Shaping a minibinder for a Streptomyces carrier domain

The target is a carrier domain-containing protein from Streptomyces, and the sequence used may be just one domain of it.

Target sequence: MEAQEEIERWVLSVCEKIGLRAADVNADFFEAGGNSLAAMKIISQAEETFGEDALPPDDLFSRSTVREIAACILANSGRAPVTSES

The starting binder is a helical miniprotein of 70 residues: QEAFFFSADDRSLRFLIRFAERLAEEFPEEFREKFRRAIEEARERGMTAKEFWRAIKEIFRAYDEEQERQ

The site on the target is mostly helical. It combines nonpolar Leu37, Ala39, Met40, Ile43, Pro57 and Phe61 with polar Asn35, Ser36, Lys41 and Ser44 and acidic Glu47, Glu48, Glu52, Asp53 and Asp58. The binder faces it with its first and third helices.

All structures and binding outcomes here are computed, not measured. Each variant makes changes to the binder and is compared with the working design, the best one up to that point.

What is your call on F15Y with E26G: keep, cut, or indifferent? Cut; predicted binding worsens. In the binder's first helix, Phe15 rests against target Pro57, Asp58 and Phe61, whereas tyrosine keeps only Asp58. Glycine gives up Glu26's contact with target Leu37. The added hydroxyl may suit this partly nonpolar spot poorly, and glycine may loosen the helix, but the two effects cannot be separated.

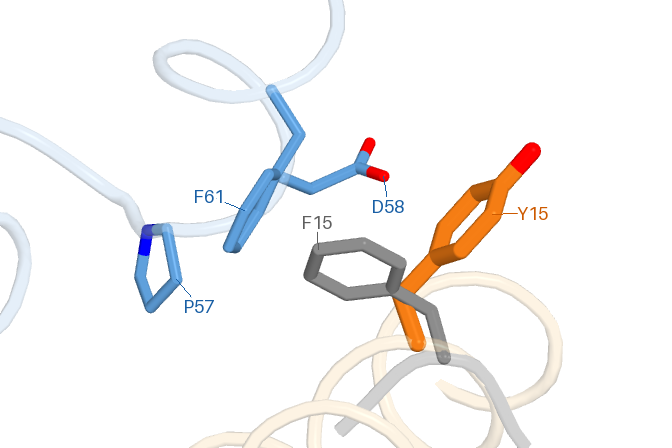
F15Y beside target Pro57, Asp58 and Phe61, with the old side chain in gray, the new one in orange and target residues in blue. The close-ups each come from a single predicted structure, whose polar contacts are dashed; the text follows the consensus of the predictions, so the two can differ.

True or false: E26G with K57S would cost the binder some of its binding? True; the predicted loss is large, and no reliable bound arrangement emerges. Binder Lys57, in the third helix, normally lies against target Met40 and forms a salt bridge with Glu47. Serine is too short and uncharged to do the same, which plausibly compounds the loss of binder Glu26.

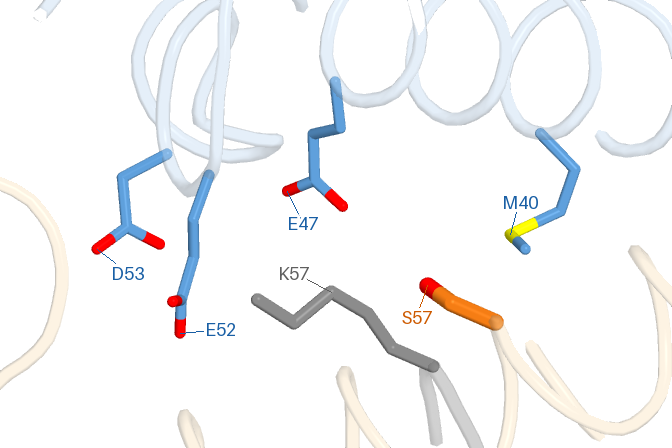
K57S with target Met40, Glu47, Glu52 and Asp53.

Can you tell whether F15L with F27L improves or worsens binding? Neither; the prediction looks neutral. Binder Leu15 loses target Pro57 but retains Asp58 and Phe61. In the loop after the first helix, Leu27 only grazes the target's Leu37, which Phe27 pressed against. Smaller nonpolar side chains seem adequate here, though the working design stays as it is.

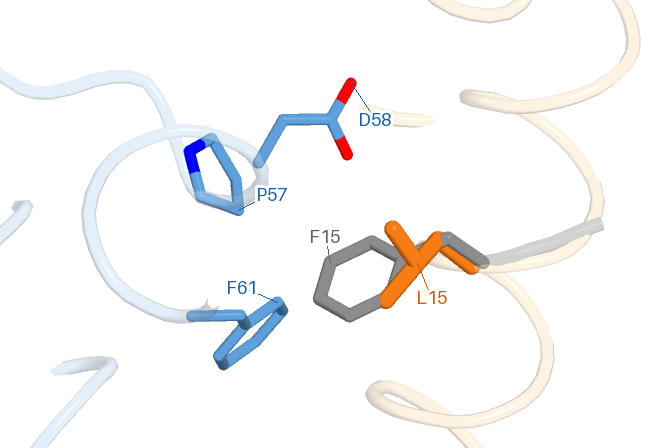
F15L with target Pro57, Asp58 and Phe61.

Could F15M with F60V weaken the interaction? Yes, it is predicted to. Binder Met15 reaches target Asp58 and Phe61, just as leucine does. In the third helix, Phe60 spans target Leu37, Met40 and Lys41, but valine reaches only Met40. That lost coverage is the likelier cause, and a new hydrogen bond from binder Ser12 to target Asp58 does not make up the difference.

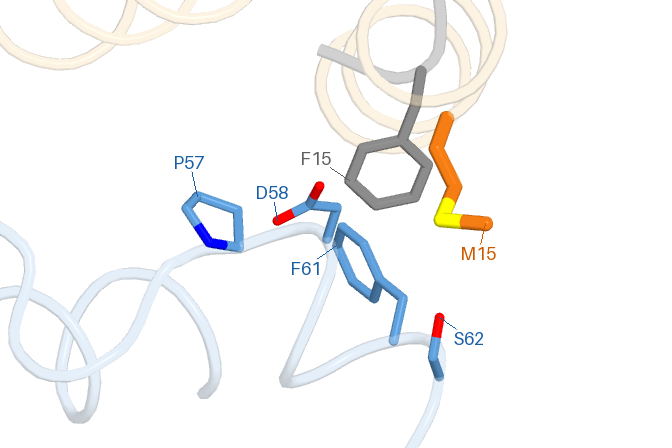
F15M with target Pro57, Asp58, Phe61 and Ser62.

Does the variant with L16F and F19S lose affinity? Yes, predicted affinity falls sharply, and the binder has no dependable placement. In the first helix, Leu16 meets target Pro57, while Phe19 covers Ser36, Ala39, Met40 and Phe61. Serine would leave much of that surface uncovered, and a ring at 16 may crowd its surroundings. Either could contribute.

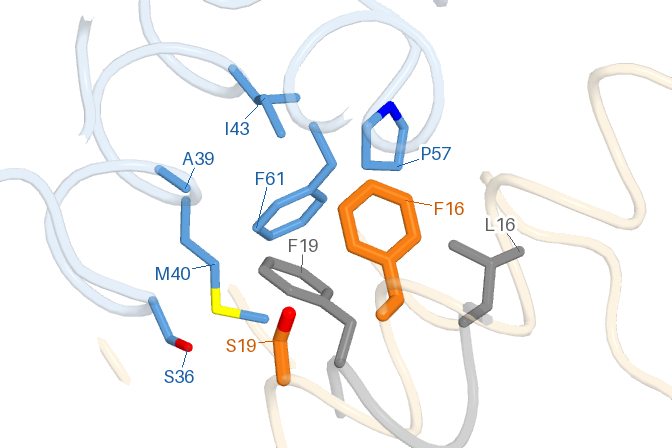
F19S and L16F with target Ser36, Ala39, Met40, Ile43, Pro57 and Phe61.

Would you say F35L with D64E weakens or strengthens the binder's grip? It strengthens the modelled grip, and both changes enter the working design. Position 35, in the binder's second helix, has no lasting target contact with either side chain. In the third helix, Asp64 has none either, but the longer glutamate brushes target Lys41 and Ser44. Binder Ile56 also comes to rest on target Met40. Extra reach or a subtle shift of the helices may be responsible.

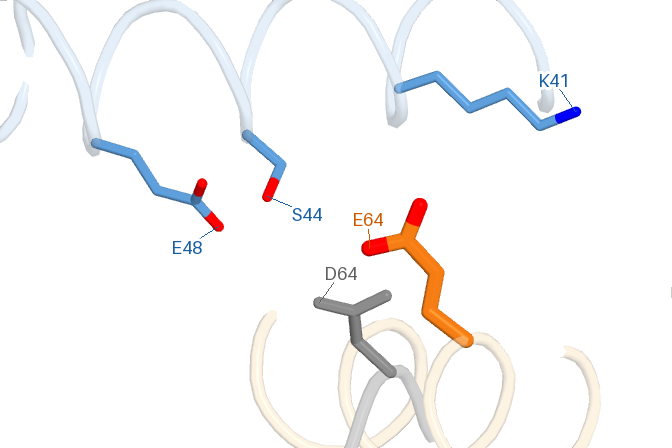
D64E with target Lys41, Ser44 and Glu48.

Keep, cut, or indifferent: where do S12R and K50R fall? Keep; predicted binding improves, and both are carried forward. Neither Ser12 in the binder's first helix nor Lys50 in its third holds a steady contact with the target. Arg12 now lies along target Asp58 and forms a salt bridge with it, and Arg50 forms one with Asp53. Long, positive side chains seem well matched to this acidic edge, although their separate contributions are unknown.

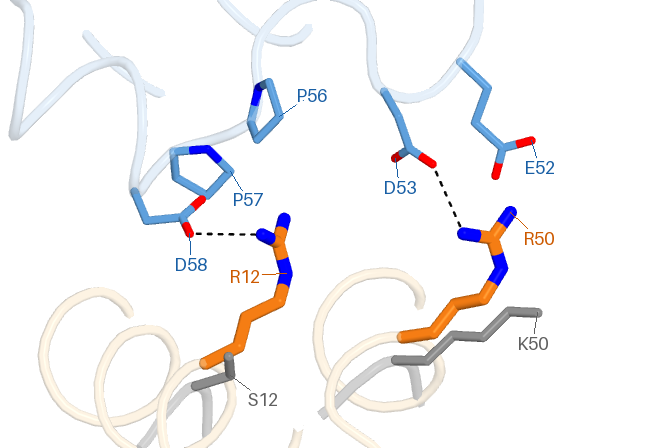
S12R and K50R with target Glu52, Asp53, Pro56, Pro57 and Asp58.

True or false: F19L with E26D would cost some binding? True, predicted binding drops. Binder Leu19 keeps target Ser36 and Phe61 but loses Ala39 and Met40. In the working design, binder Glu26 lies against target Asn35 and Leu37, hydrogen bonding to Asn35 and to the Leu37 backbone. Aspartate, one carbon shorter, only skims them. Both changes reduce reach, so either might matter.

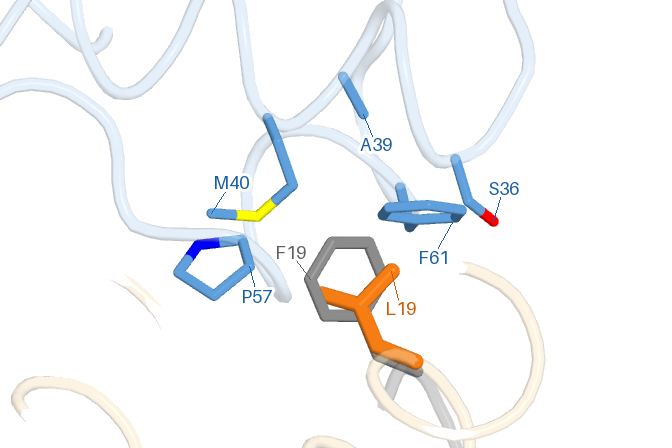
F19L with target Ser36, Ala39, Met40, Pro57 and Phe61.

Can you tell whether D10A with F27L improves or worsens binding? It improves predicted binding, and both changes join the working design. Binder position 10, in the first helix, stays clear of the target before and after. Leu27 again makes lighter contact with target Leu37 than phenylalanine does, binder Tyr63 loses that same residue, and binder Glu64 moves close to the like-charged target Glu48. These contacts do not explain the gain. Alanine may help by favoring the helix.

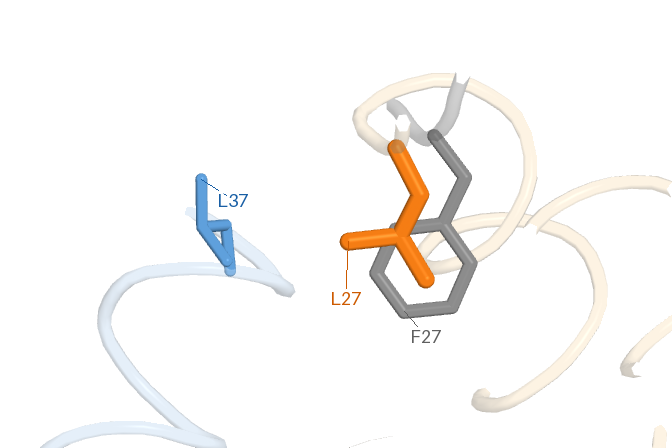
F27L beside target Leu37.

Could L16K with L23Q weaken the interaction? Yes, the prediction is far weaker, with no trustworthy bound structure. In the binder's first helix, Leu16 contacts target Pro57, and Leu23 sits against Ser36, Leu37 and Met40. Putting a charge and an amide on these largely nonpolar surfaces probably means shedding water without finding good polar partners in return.

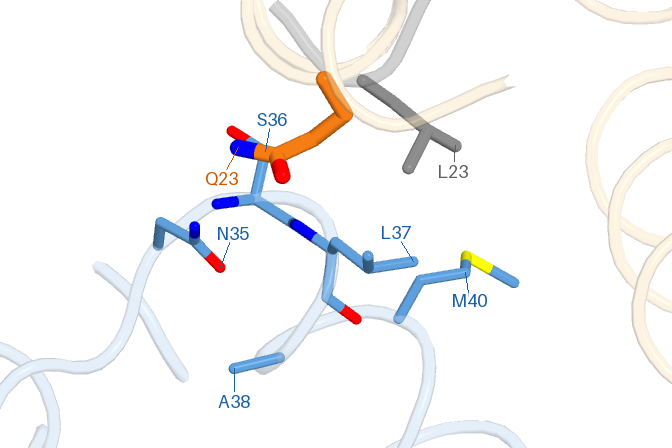
L23Q with target Asn35, Ser36, Leu37, Ala38 and Met40, the variant overlaid on the earlier design's pose.

Does the variant with L23H and F60A lose affinity? Yes, a great deal by prediction, and its position on the target becomes uncertain. Binder Leu23 and Phe60 both cover target Leu37 and Met40 from different helices, with Phe60 also reaching Lys41 and Ser44. Histidine is more polar and alanine much smaller, so the pair likely undermines the same nonpolar patch from both sides.

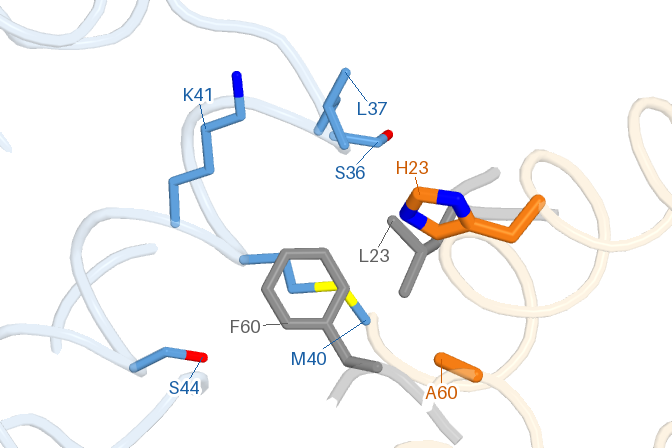
L23H and F60A with target Ser36, Leu37, Met40, Lys41 and Ser44.

Would you say F19L with F31P weakens or strengthens the grip? Neither; the computed grip is essentially unchanged, and the changes are not adopted. Binder Leu19 again keeps target Ser36 and Phe61 while losing Ala39 and Met40. Position 31, in the second helix, makes no regular target contact as either residue. Binder Phe60 slips off target Ser44, and binder Glu64 moves away from target Glu48. Leucine therefore seems tolerable at 19, which casts suspicion on E26D in the earlier pairing, though the backgrounds differ.

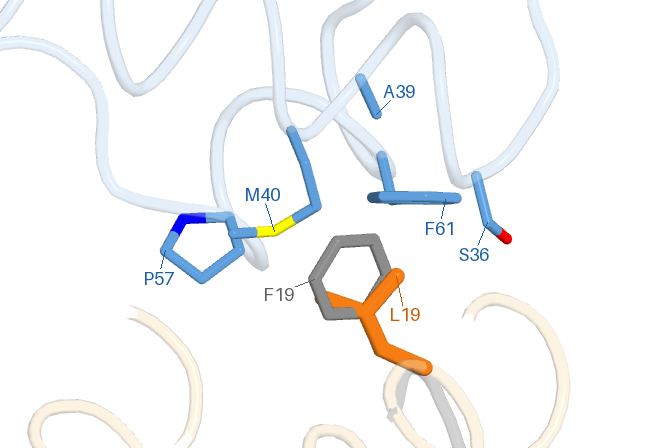
F19L with target Ser36, Ala39, Met40, Pro57 and Phe61.

What is your call on L27V with K57R: keep, cut, or indifferent? Cut; predicted binding worsens. Valine in the binder's loop grazes target Leu37 much as leucine does. Binder Arg57 preserves the salt bridges that Lys57 now makes with target Glu47 and Glu52, and it lies more closely along Glu47. Binder Tyr63 regains target Leu37, and binder Glu64 leaves target Glu48. Nothing in these contacts accounts for the decline.

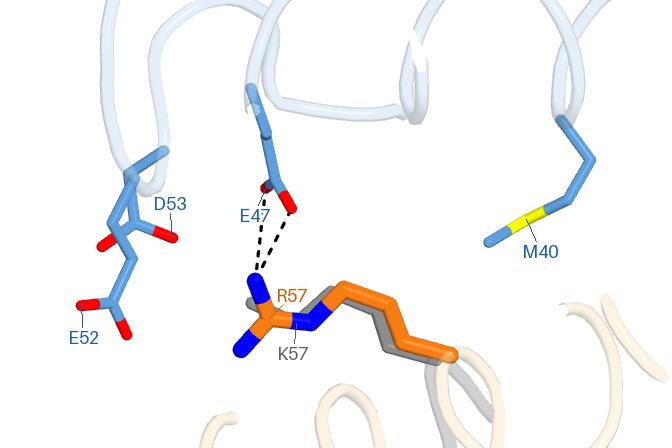
K57R with target Met40, Glu47, Glu52 and Asp53.

True or false: R12Q with F60K would cost some binding? True; the predicted cost is large, and no convincing complex forms. Glutamine lacks the charge behind binder Arg12's salt bridge to target Asp58. Lysine at 60 replaces a ring lying over target Leu37 and Met40 and would bring a positive charge near target Lys41. Since earlier designs dock without Arg12, the loss of Phe60 is the stronger suspect.

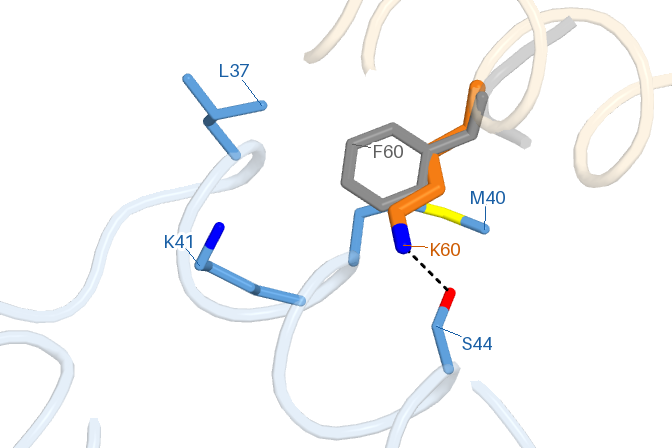
F60K with target Leu37, Met40, Lys41 and Ser44.

Can you tell whether E26D with L27R improves or worsens binding? It worsens predicted binding greatly. Binder Glu26 hydrogen bonds to target Asn35 and rests on Leu37, while aspartate keeps no steady contact. Arg27 touches target Leu37 only lightly, as leucine does, but puts a charge beside it. Binder Ile56 also loses target Met40, and binder Glu64 drifts from target Glu48. Both variants containing Asp26 fare poorly, suggesting that length matters there, though arginine may add to the damage.

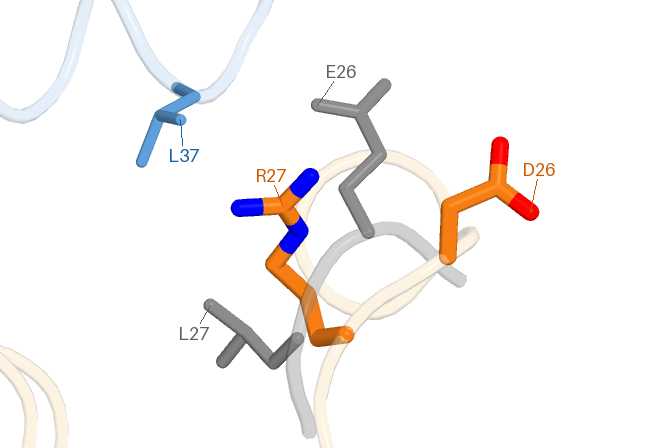
E26D and L27R near target Leu37, with the old binder overlaid on the new pose.

Could F19Q with R22Q weaken the interaction? Yes, it is expected to weaken it severely. Of the target residues covered by binder Phe19, glutamine keeps only Phe61, losing Ser36, Ala39 and Met40. One turn along the helix, position 22 just skims target Ser36 as either residue. Binder Lys57 also loses its salt bridge to target Glu52. Given that leucine can be tolerated at 19, the loss of nonpolar character there is a plausible cause.

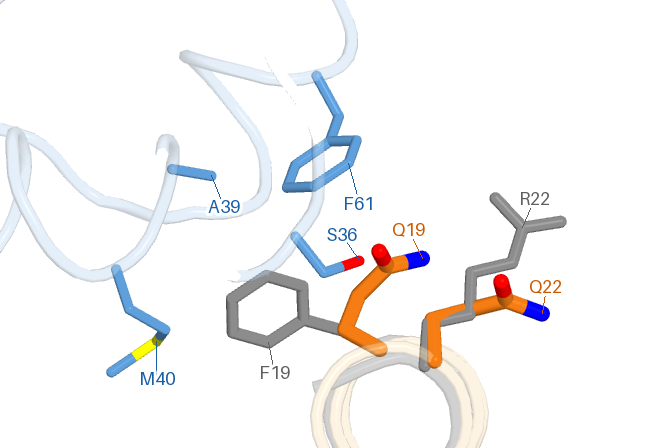
F19Q and R22Q with target Ser36, Ala39, Met40 and Phe61.

Does the variant with E26Q and E64A lose affinity? No, predicted affinity is preserved, and the working design stands. Binder Gln26 trades glutamate's hydrogen bond to target Asn35 for bonds to the backbone of Ser36 and Leu37, while lying against Asn35 and Leu37. This suggests that reach matters more than charge. Binder Ala64 gives up a hydrogen bond to target Ser44 but also removes the like charge near Glu48, and those effects may offset each other.

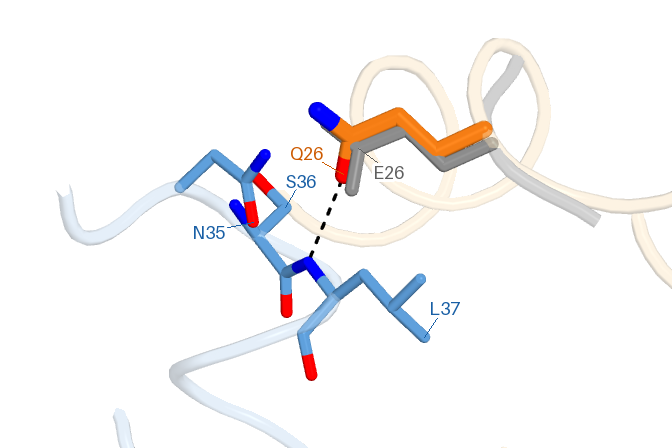
E26Q with target Asn35, Ser36 and Leu37.

The best design overall carries D10A, S12R, F27L, F35L, K50R and D64E. Its predicted binding is far better than that of the start, and its interface is modelled with confidence.

Final sequence: QEAFFFSADARRLRFLIRFAERLAEELPEEFREKLRRAIEEARERGMTAREFWRAIKEIFRAYEEEQERQ

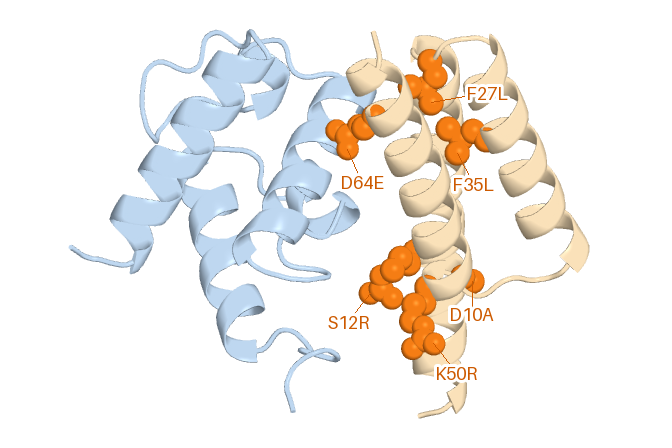
The whole final complex, with the target in pale blue, the binder in pale orange and side chains that differ from the start as orange spheres.

For this target, the predictions favor a nonpolar center built from binder Phe19, Leu23 and Phe60, covering target Met40 and its neighbors Leu37, Ala39 and Phe61. Binder Phe15 and Leu16 extend that surface to target Pro57. Leucine can be tolerated at 15 and 19. Binder Trp53 contacts target Met40, Ile43 and Pro57, and Ile56 contacts Met40, but neither is varied, so their requirements are untested.

Around that center, the predictions favor positive side chains facing the target's acids: Arg12 for Asp58, and Lys57 for Glu47 and Glu52. Arg50 arrives with a gain, although its bridge to target Asp53 is not a steady feature of the final model. Binder position 26 appears to need the length and hydrogen bonding of glutamate or glutamine near target Asn35 and Leu37, while leucine serves at 27 and position 64 seems permissive.

The choices to avoid, on these paired predictions, are polar or charged side chains at binder positions 16, 19 and 23, small or charged ones at 60, and glycine or aspartate at 26.